# Fitting a minibinder to an ABC transporter's mixed surface

How can a small helical protein cover an oily patch while satisfying the charges around it? This site, on an ABC transporter from Actinomycetota, mixes exposed leucines and a tyrosine with arginines, a glutamate and loop backbone. Nonpolar groups favor burial, whereas polar groups need partners to replace the water they lose.

Target sequence: MLHAHGVTKRYGAIRALDGFTLDVAAGEITGLVGHNGAGKSTFAEILTGVVAPDAGTVRIGGRPPGAARGDVGVAPQQIALYPAATAREHLRLFGGLAGLRRRALAAASAEVINDLRLGDFLDRRTGLLSGGQQRRVQAAIALLHRPGLLVMDEPTAGADPETRQSLLAVLRRRAADGCAVLYTTHYLPELGELGATIAVARQGRVIARGTGPELPGSLT

Starting binder: NKNYQILMEFVEAIKAIKELKKAYKDDGEDDEFFDELLEDVLKIFRKFAEGDEELEKMFEEYLKKI

Predicted structure:
Amino acid sequence: MLHAHGVTKRYGAIRALDGFTLDVAAGEITGLVGHNGAGKSTFAEILTGVVAPDAGTVRIGGRPPGAARGDVGVAPQQIALYPAATAREHLRLFGGLAGLRRRALAAASAEVINDLRLGDFLDRRTGLLSGGQQRRVQAAIALLHRPGLLVMDEPTAGADPETRQSLLAVLRRRAADGCAVLYTTHYLPELGELGATIAVARQGRVIARGTGPELPGSLT
Amino acid sequence: NKNYQILMEFVEAIKAIKELKKAYKDDGEDDEFFDELLEDVLKIFRKFAEGDEELEKMFEEYLKKI
């Protein structure tokens, strides 16, 4: 599903990505781990088409990131919601932009509202929500159009235990249905709960791949 | 400029909805849906730009181009 090979990106003297190579198969959940500055955020920006790489190739479902935008869902670490709009308004807007119409939009919205427990604050302005509630809205938007690739950056931060479990369960279900998931977290037990393969990033490069038991703790 | 970046996001959303409407125009069943979606974008922008006359003016100028 996701194929990245030799991806390089420079910002002046800083090589944010330096030969970043990563494949994520359909149905695979990959935990991307590494210190801040390892290249995770820059790679996510390339996957969304916001940033073009200086070298290397990226394919999402066989297409470059710009052409694949409709098949990617992103829940970023920073809140990127319109604070004067409600969660319901976000779902309608982003679902419509993804090509979901009337019945399909209603069905997809109902599913993510239930899965991420949005009902109690669905009609409140997102600027009035807690950070954890805002992250749930972002996750719902990312899931709404059933993309082939999900990019999830610490999506459980600030979530209560029940909401955290609901989100992880949704991700496992989407992966079981063929979705490729790229998941970043500082709470490594979540990767075990997801059954994730692990990619360790350092200095703009993936330096190790495997499952949790196969990788030395010193690499993480 | 953050206000300009947000303005351009709304402009790009409107462009995208117009392209979707065009792609589905002979479908018949969803012409009103995309018009409703355009109204949703405008309502959200008005909430964002409330009290900022310069921002509203810039938005209207971009809307005339598309």

All structures and outcomes here are computed, and none has been tested in the laboratory. Residues numbered up to 66 belong to the binder; those from 80 upward belong to the target. Each candidate is built on, and compared with, the current lead, initially the starting binder.

## p.Leu20Ala

Q: What does p.Leu20Ala do in helix 1?

A: It is expected to reduce affinity. Leu20 rests against target Leu97, and with alanine no reliable pose emerges. A methyl group is probably too short to maintain that hydrophobic contact.

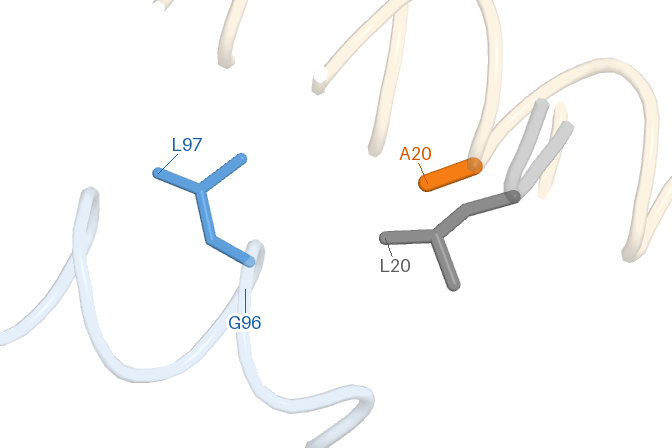
The p.Leu20Ala edit near Gly96 and Leu97, with the old side chain gray, the new one orange and target residues blue. The close-ups each come from a single predicted structure, whose polar contacts are dashed; the text goes by what most predictions agree on, which may be fewer bonds.

## p.Glu9Tyr

Q: How does p.Glu9Tyr fare, earlier in that helix?

A: It underperforms badly in silico. Glu9 hydrogen-bonds to target Tyr82, whereas the candidate's placement is uncertain. A rigid ring may be unable to reproduce that polar contact.

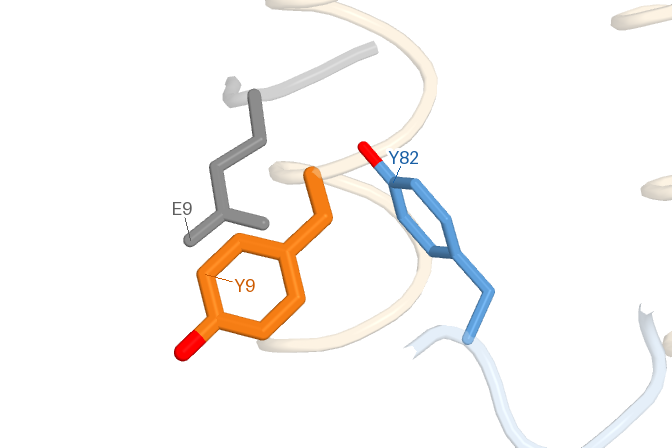
The p.Glu9Tyr edit beside Tyr82.

## p.Tyr24Phe + p.Asp30Val + p.Asp40Ser

Q: What follows from p.Tyr24Phe + p.Asp30Val + p.Asp40Ser?

A: The modelled interface deteriorates sharply, leaving no dependable pose. In the current lead, Tyr24 lies against target Arg101, while loop residue Asp30 and helix 2's Asp40 form salt bridges with Arg101 and Arg92, respectively. Removing those acids plausibly hurts, though no edit is isolated.

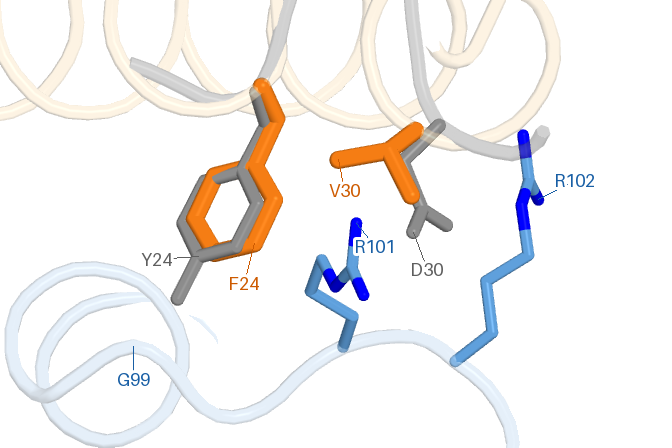
The p.Tyr24Phe and p.Asp30Val edits, overlaid on the earlier pose, near Gly99, Arg101 and Arg102.

## p.Glu29Arg

Q: What happens with p.Glu29Arg in the loop?

A: The candidate is predicted to bind more weakly and cannot be placed with confidence. Glu29 only grazes target Arg102, but reversing its charge near several arginines may introduce repulsion.

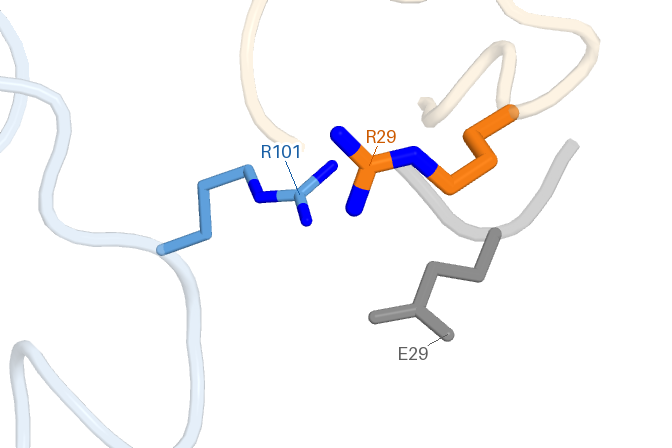
The p.Glu29Arg edit, overlaid on the earlier pose, near Arg101.

## p.Lys47Arg

Q: What about p.Lys47Arg in helix 2?

A: It is expected to enhance affinity greatly and becomes the current lead. Like lysine, arginine contacts target Ala84 and pairs with Glu89. It adds a hydrogen bond to Ala84's backbone and packs against Arg125, despite their like charges. Its broad guanidinium group probably serves several partners at once. Meanwhile, Glu29 replaces Asp30 as Arg101's salt-bridge partner.

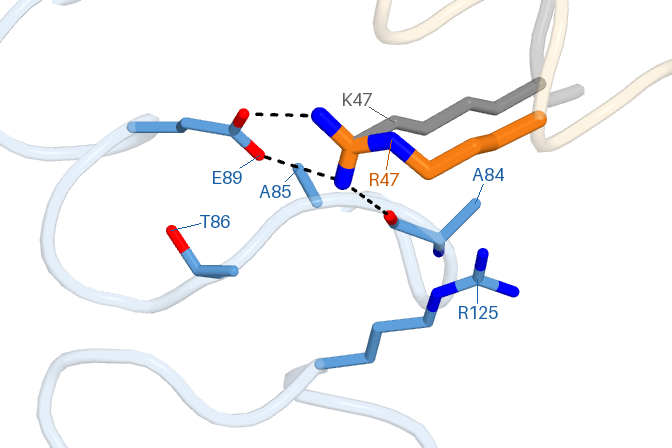
The p.Lys47Arg edit among Ala84, Ala85, Thr86, Glu89 and Arg125.

## p.Glu9Gln + p.Glu36Val + p.Asp40Glu

Q: How does p.Glu9Gln + p.Glu36Val + p.Asp40Glu compare?

A: It is predicted to destabilize the complex severely, and its pose is unresolved. Previously, Glu9 bonded to target Tyr82, Glu36 in helix 2 paired with Arg92 and Arg102, and Asp40 paired with Arg92. Valine cannot form salt bridges and a longer acid may fit poorly, but their effects are inseparable here.

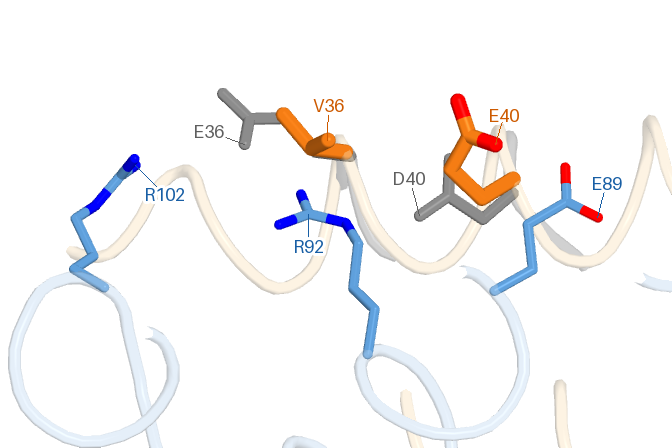
The p.Asp40Glu and p.Glu36Val edits, overlaid on the earlier pose, near Glu89, Arg92 and Arg102.

## p.Leu20Phe

Q: What is the effect of p.Leu20Phe?

A: It underperforms in silico. Phenylalanine still meets target Leu97, but binder Phe33 loses contact with Gly96. The bulkier ring may disturb how the neighboring helix sits.

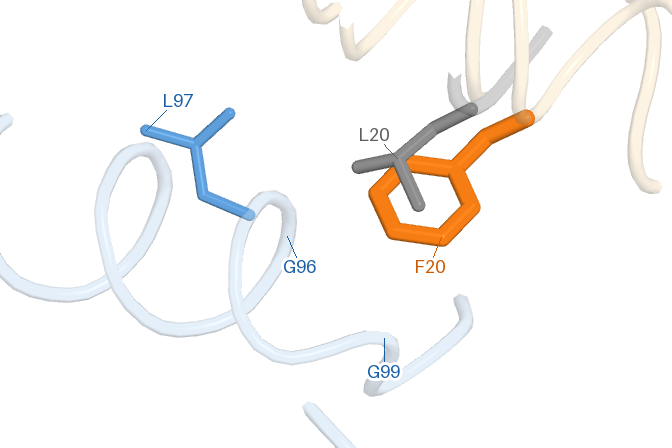
The p.Leu20Phe edit near Gly96, Leu97 and Gly99.

## p.Glu29Asp + p.Asp30Ser + p.Arg47Met

Q: Where does p.Glu29Asp + p.Asp30Ser + p.Arg47Met lead?

A: Predicted binding is much weaker, with no trustworthy pose. The edits alter Glu29, which pairs with target Arg101, and Asp30, which makes a backbone hydrogen bond to it. Methionine also lacks the charge that Arg47 offers Glu89. Any of these could contribute.

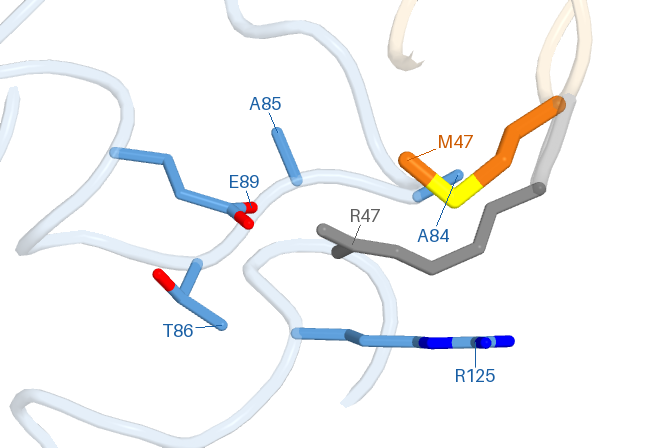
The p.Arg47Met edit among Ala84, Ala85, Thr86, Glu89 and Arg125.

## p.Phe33Met

Q: What does p.Phe33Met do in helix 2?

A: The modelled interface deteriorates. Phe33 lies across target Arg92, Gly96, Arg101 and Leu105, while methionine reaches only Arg101 and Arg102. Binder Phe34 and Glu29 also lose their contacts with Arg101, although Asp27 gains a salt bridge there. A flat ring seems to cover this surface better than a flexible chain.

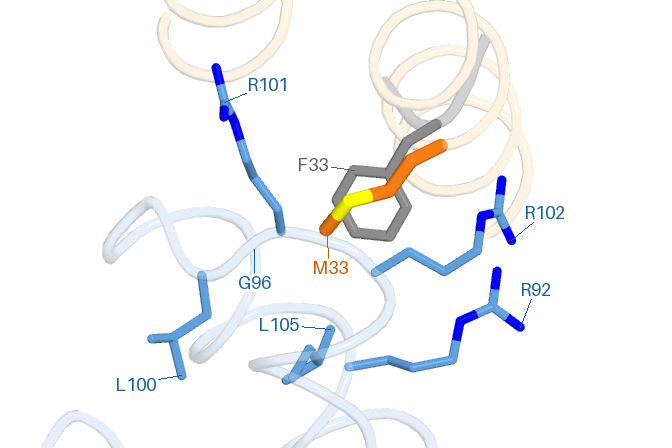
The p.Phe33Met edit near Arg92, Gly96, Leu100, Arg101, Arg102 and Leu105.

## p.Phe10Gln

Q: How does p.Phe10Gln perform in helix 1?

A: It is expected to reduce affinity. Glutamine still touches target Tyr82, and new packing appears elsewhere, but binder Glu36 loses its salt bridge to Arg92. That loss, or poorer packing without the aromatic ring, may outweigh the gains.

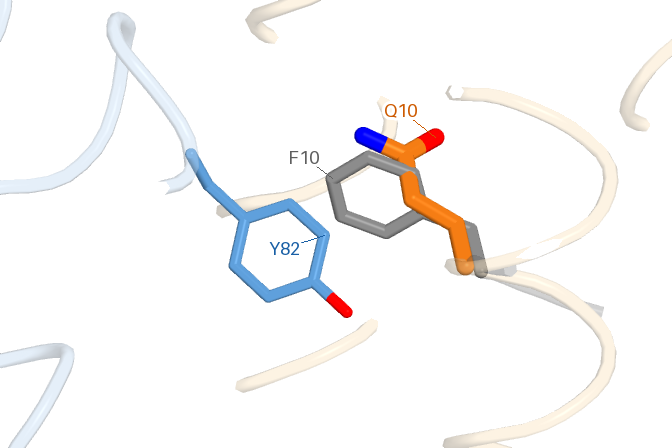
The p.Phe10Gln edit beside Tyr82.

## p.Arg47Tyr

Q: What comes of p.Arg47Tyr?

A: It is predicted to destabilize the complex strongly. Tyrosine keeps contact with target Ala84 but gives up the backbone hydrogen bond, the Glu89 salt bridge and the packing on Arg125. Other contacts shift too. Bulk apparently cannot replace arginine's charge and hydrogen bonding.

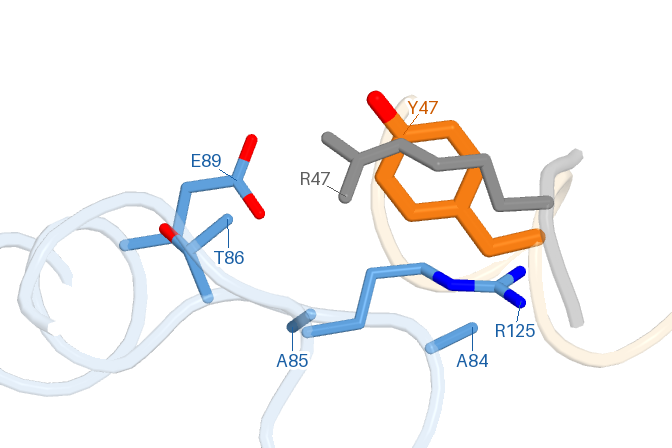
The p.Arg47Tyr edit among Ala84, Ala85, Thr86, Glu89 and Arg125.

## p.Glu9Arg

Q: How does p.Glu9Arg fare?

A: It outperforms the current lead in silico and is carried forward. Glutamate engaged only target Tyr82. Arginine packs against both Ala80 and Tyr82, hydrogen-bonds to Leu81's backbone and has a backbone hydrogen bond with Tyr82. A long, flexible donor probably suits this loop's exposed carbonyls. Binder Ile6 also gains contact with Pro83, and Asp30 takes Arg101 back from Glu29.

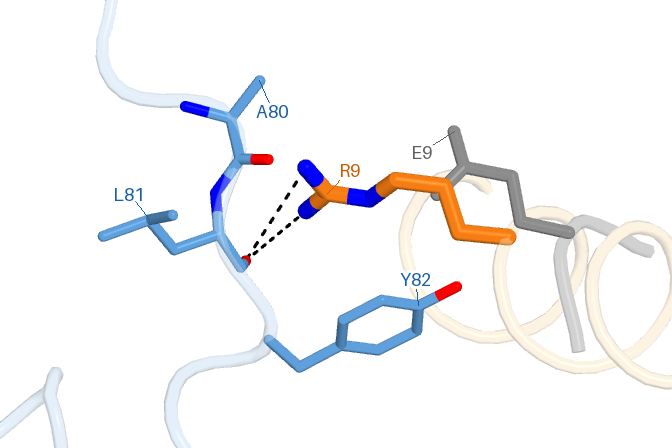
The p.Glu9Arg edit beside Ala80, Leu81 and Tyr82.

## p.Glu29Asp + p.Phe33Glu + p.Arg47Tyr

Q: What results from p.Glu29Asp + p.Phe33Glu + p.Arg47Tyr?

A: The modelled interface deteriorates greatly, and no clear pose remains. Glu29 was peripheral, but Phe33 covered target Gly96 and its neighbors, and Arg47 engaged Glu89. The tyrosine edit was already costly alone, and losing the Phe33 ring may compound that.

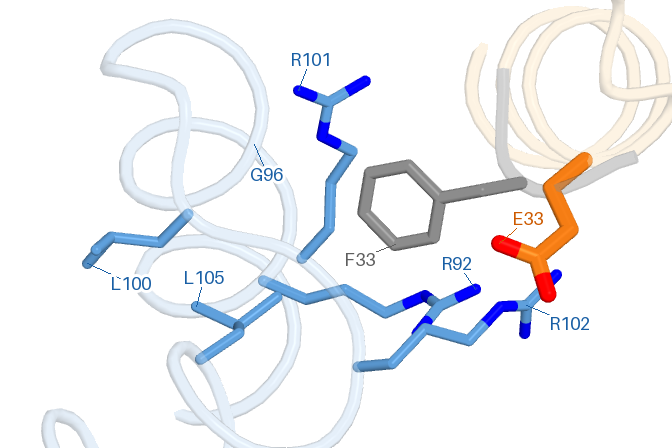
The p.Phe33Glu edit, overlaid on the earlier pose, near Arg92, Gly96, Leu100, Arg101, Arg102 and Leu105.

## p.Leu20Phe

Q: What does p.Leu20Phe do alongside Arg9?

A: The candidate is predicted to bind more weakly. Either side chain contacts target Leu97 and nothing else changes, so the contacts do not explain the result.

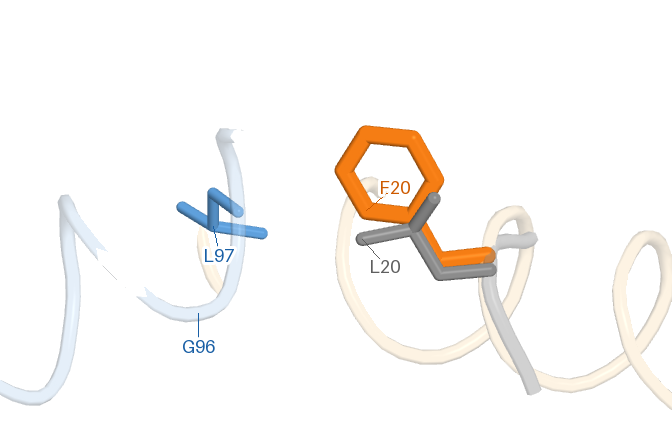
The p.Leu20Phe edit near Gly96 and Leu97.

## p.Phe33Gln

Q: How does p.Phe33Gln compare?

A: It underperforms in silico. Glutamine hydrogen-bonds to target Leu100's backbone but forfeits the ring's packing on Gly96, Arg101, Arg102 and Leu105. The polar contact seems poor compensation for that coverage.

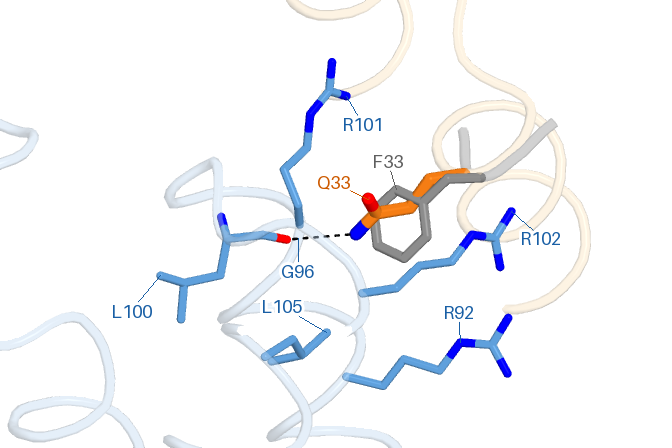
The p.Phe33Gln edit near Arg92, Gly96, Leu100, Arg101, Arg102 and Leu105.

## p.Glu29Phe + p.Glu36Asn + p.Arg47Glu

Q: What happens with p.Glu29Phe + p.Glu36Asn + p.Arg47Glu?

A: Expected affinity falls steeply, and the binder's position becomes uncertain. Glu29 made little contact, but neutral Asn36 cannot keep salt bridges to target Arg92 and Arg102, and Glu47 would put an acid beside Glu89. Both mismatches are plausible causes, and neither is tested alone.

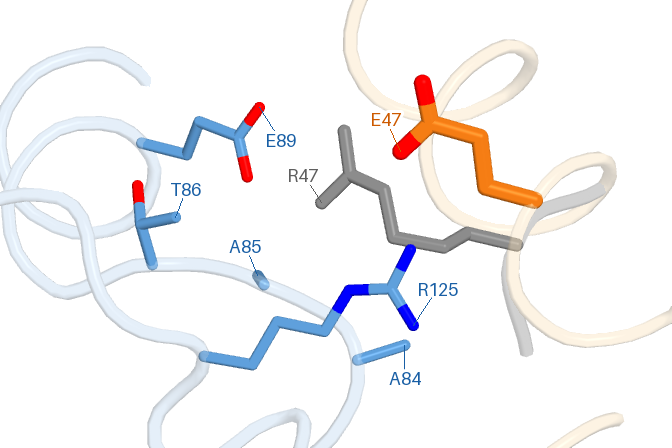
The p.Arg47Glu edit among Ala84, Ala85, Thr86, Glu89 and Arg125.

## p.Arg9Phe + p.Leu20Met + p.Glu36Met

Q: What is the outcome of p.Arg9Phe + p.Leu20Met + p.Glu36Met?

A: The candidate is predicted to bind far more weakly. Phe9 packs against target Tyr82, Leu93 and Phe94 but loses arginine's hydrogen bonds to the loop. Met20 retains Leu97, while Met36 merely touches Arg92 where glutamate bridged Arg92 and Arg102. Taken together, the nonpolar contacts appear not to repay the lost polar ones.

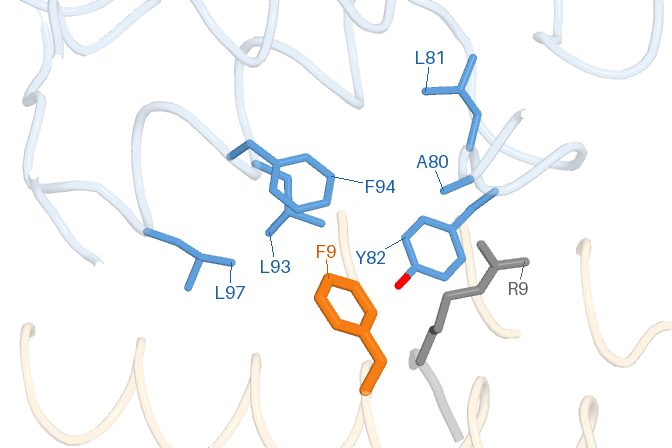
The p.Arg9Phe edit near Ala80, Leu81, Tyr82, Leu93, Phe94 and Leu97.

## p.Ala13His + p.Phe34Tyr + p.Tyr62Glu

Q: What follows from p.Ala13His + p.Phe34Tyr + p.Tyr62Glu?

A: The modelled interface improves, and all three edits are kept. In helix 1, Ala13 scarcely reached target Tyr82 and Leu97; histidine packs against both and Phe94, and hydrogen-bonds to Tyr82. Tyr34 preserves phenylalanine's contact with Arg101, while position 62, in helix 3, makes no lasting target contact either way. Arg9 stops packing on Ala80, and Glu29 again replaces Asp30 in the Arg101 salt bridge. Histidine's polar ring may fill unused space, but its contribution is not isolated.

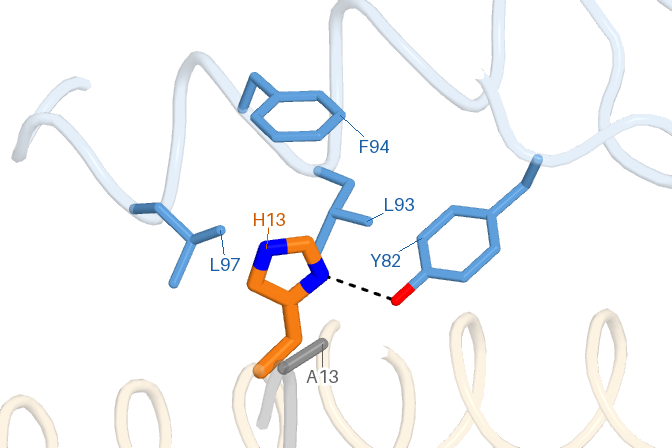
The p.Ala13His edit among Tyr82, Leu93, Phe94 and Leu97.

## The resulting design

The best design carries p.Glu9Arg + p.Ala13His + p.Phe34Tyr + p.Lys47Arg + p.Tyr62Glu. It far outperforms the starting binder in silico, with a confidently modelled interface.

Final binder: NKNYQILMRFVEHIKAIKELKKAYKDDGEDDEFYDELLEDVLKIFRRFAEGDEELEKMFEEELKKI

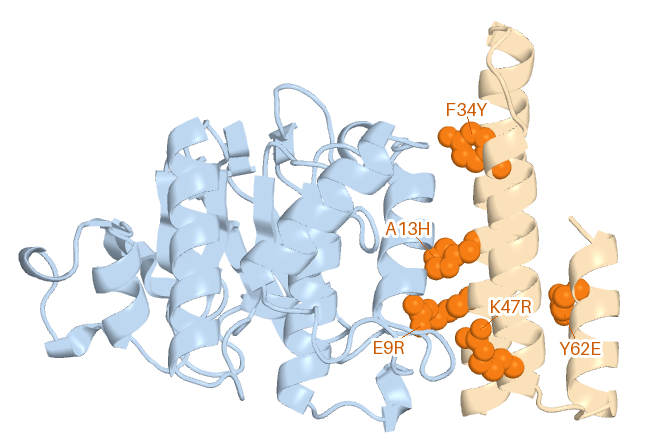
The whole final complex, with the target pale blue, the binder pale orange and side chains that differ from the start as orange spheres.

## What this target wants

The predictions favor a nonpolar center with well-matched polar edges. Binder Phe33 covers target Gly96 and its neighbors, with Leu37 alongside, and medium-sized Leu20 meets Leu97. Ile6, Phe10 and His13 gather around Tyr82, although histidine's support comes only from a combined edit.

At the edges, the models prefer arginine at position 9, reaching loop backbone, and at 47, engaging Glu89 and Ala84's backbone. Acids at 36, 40 and 29 or 30 meet the target's arginines, while Tyr24 and Tyr34 flank Arg101. Evidence for those acids comes mostly from combined edits.

The predictions argue against shrinking or enlarging Leu20, removing the rings at 10 or 33, placing aromatics at 9 or 47, and putting positive charge at 29 or stripping the acids that face the target's arginines.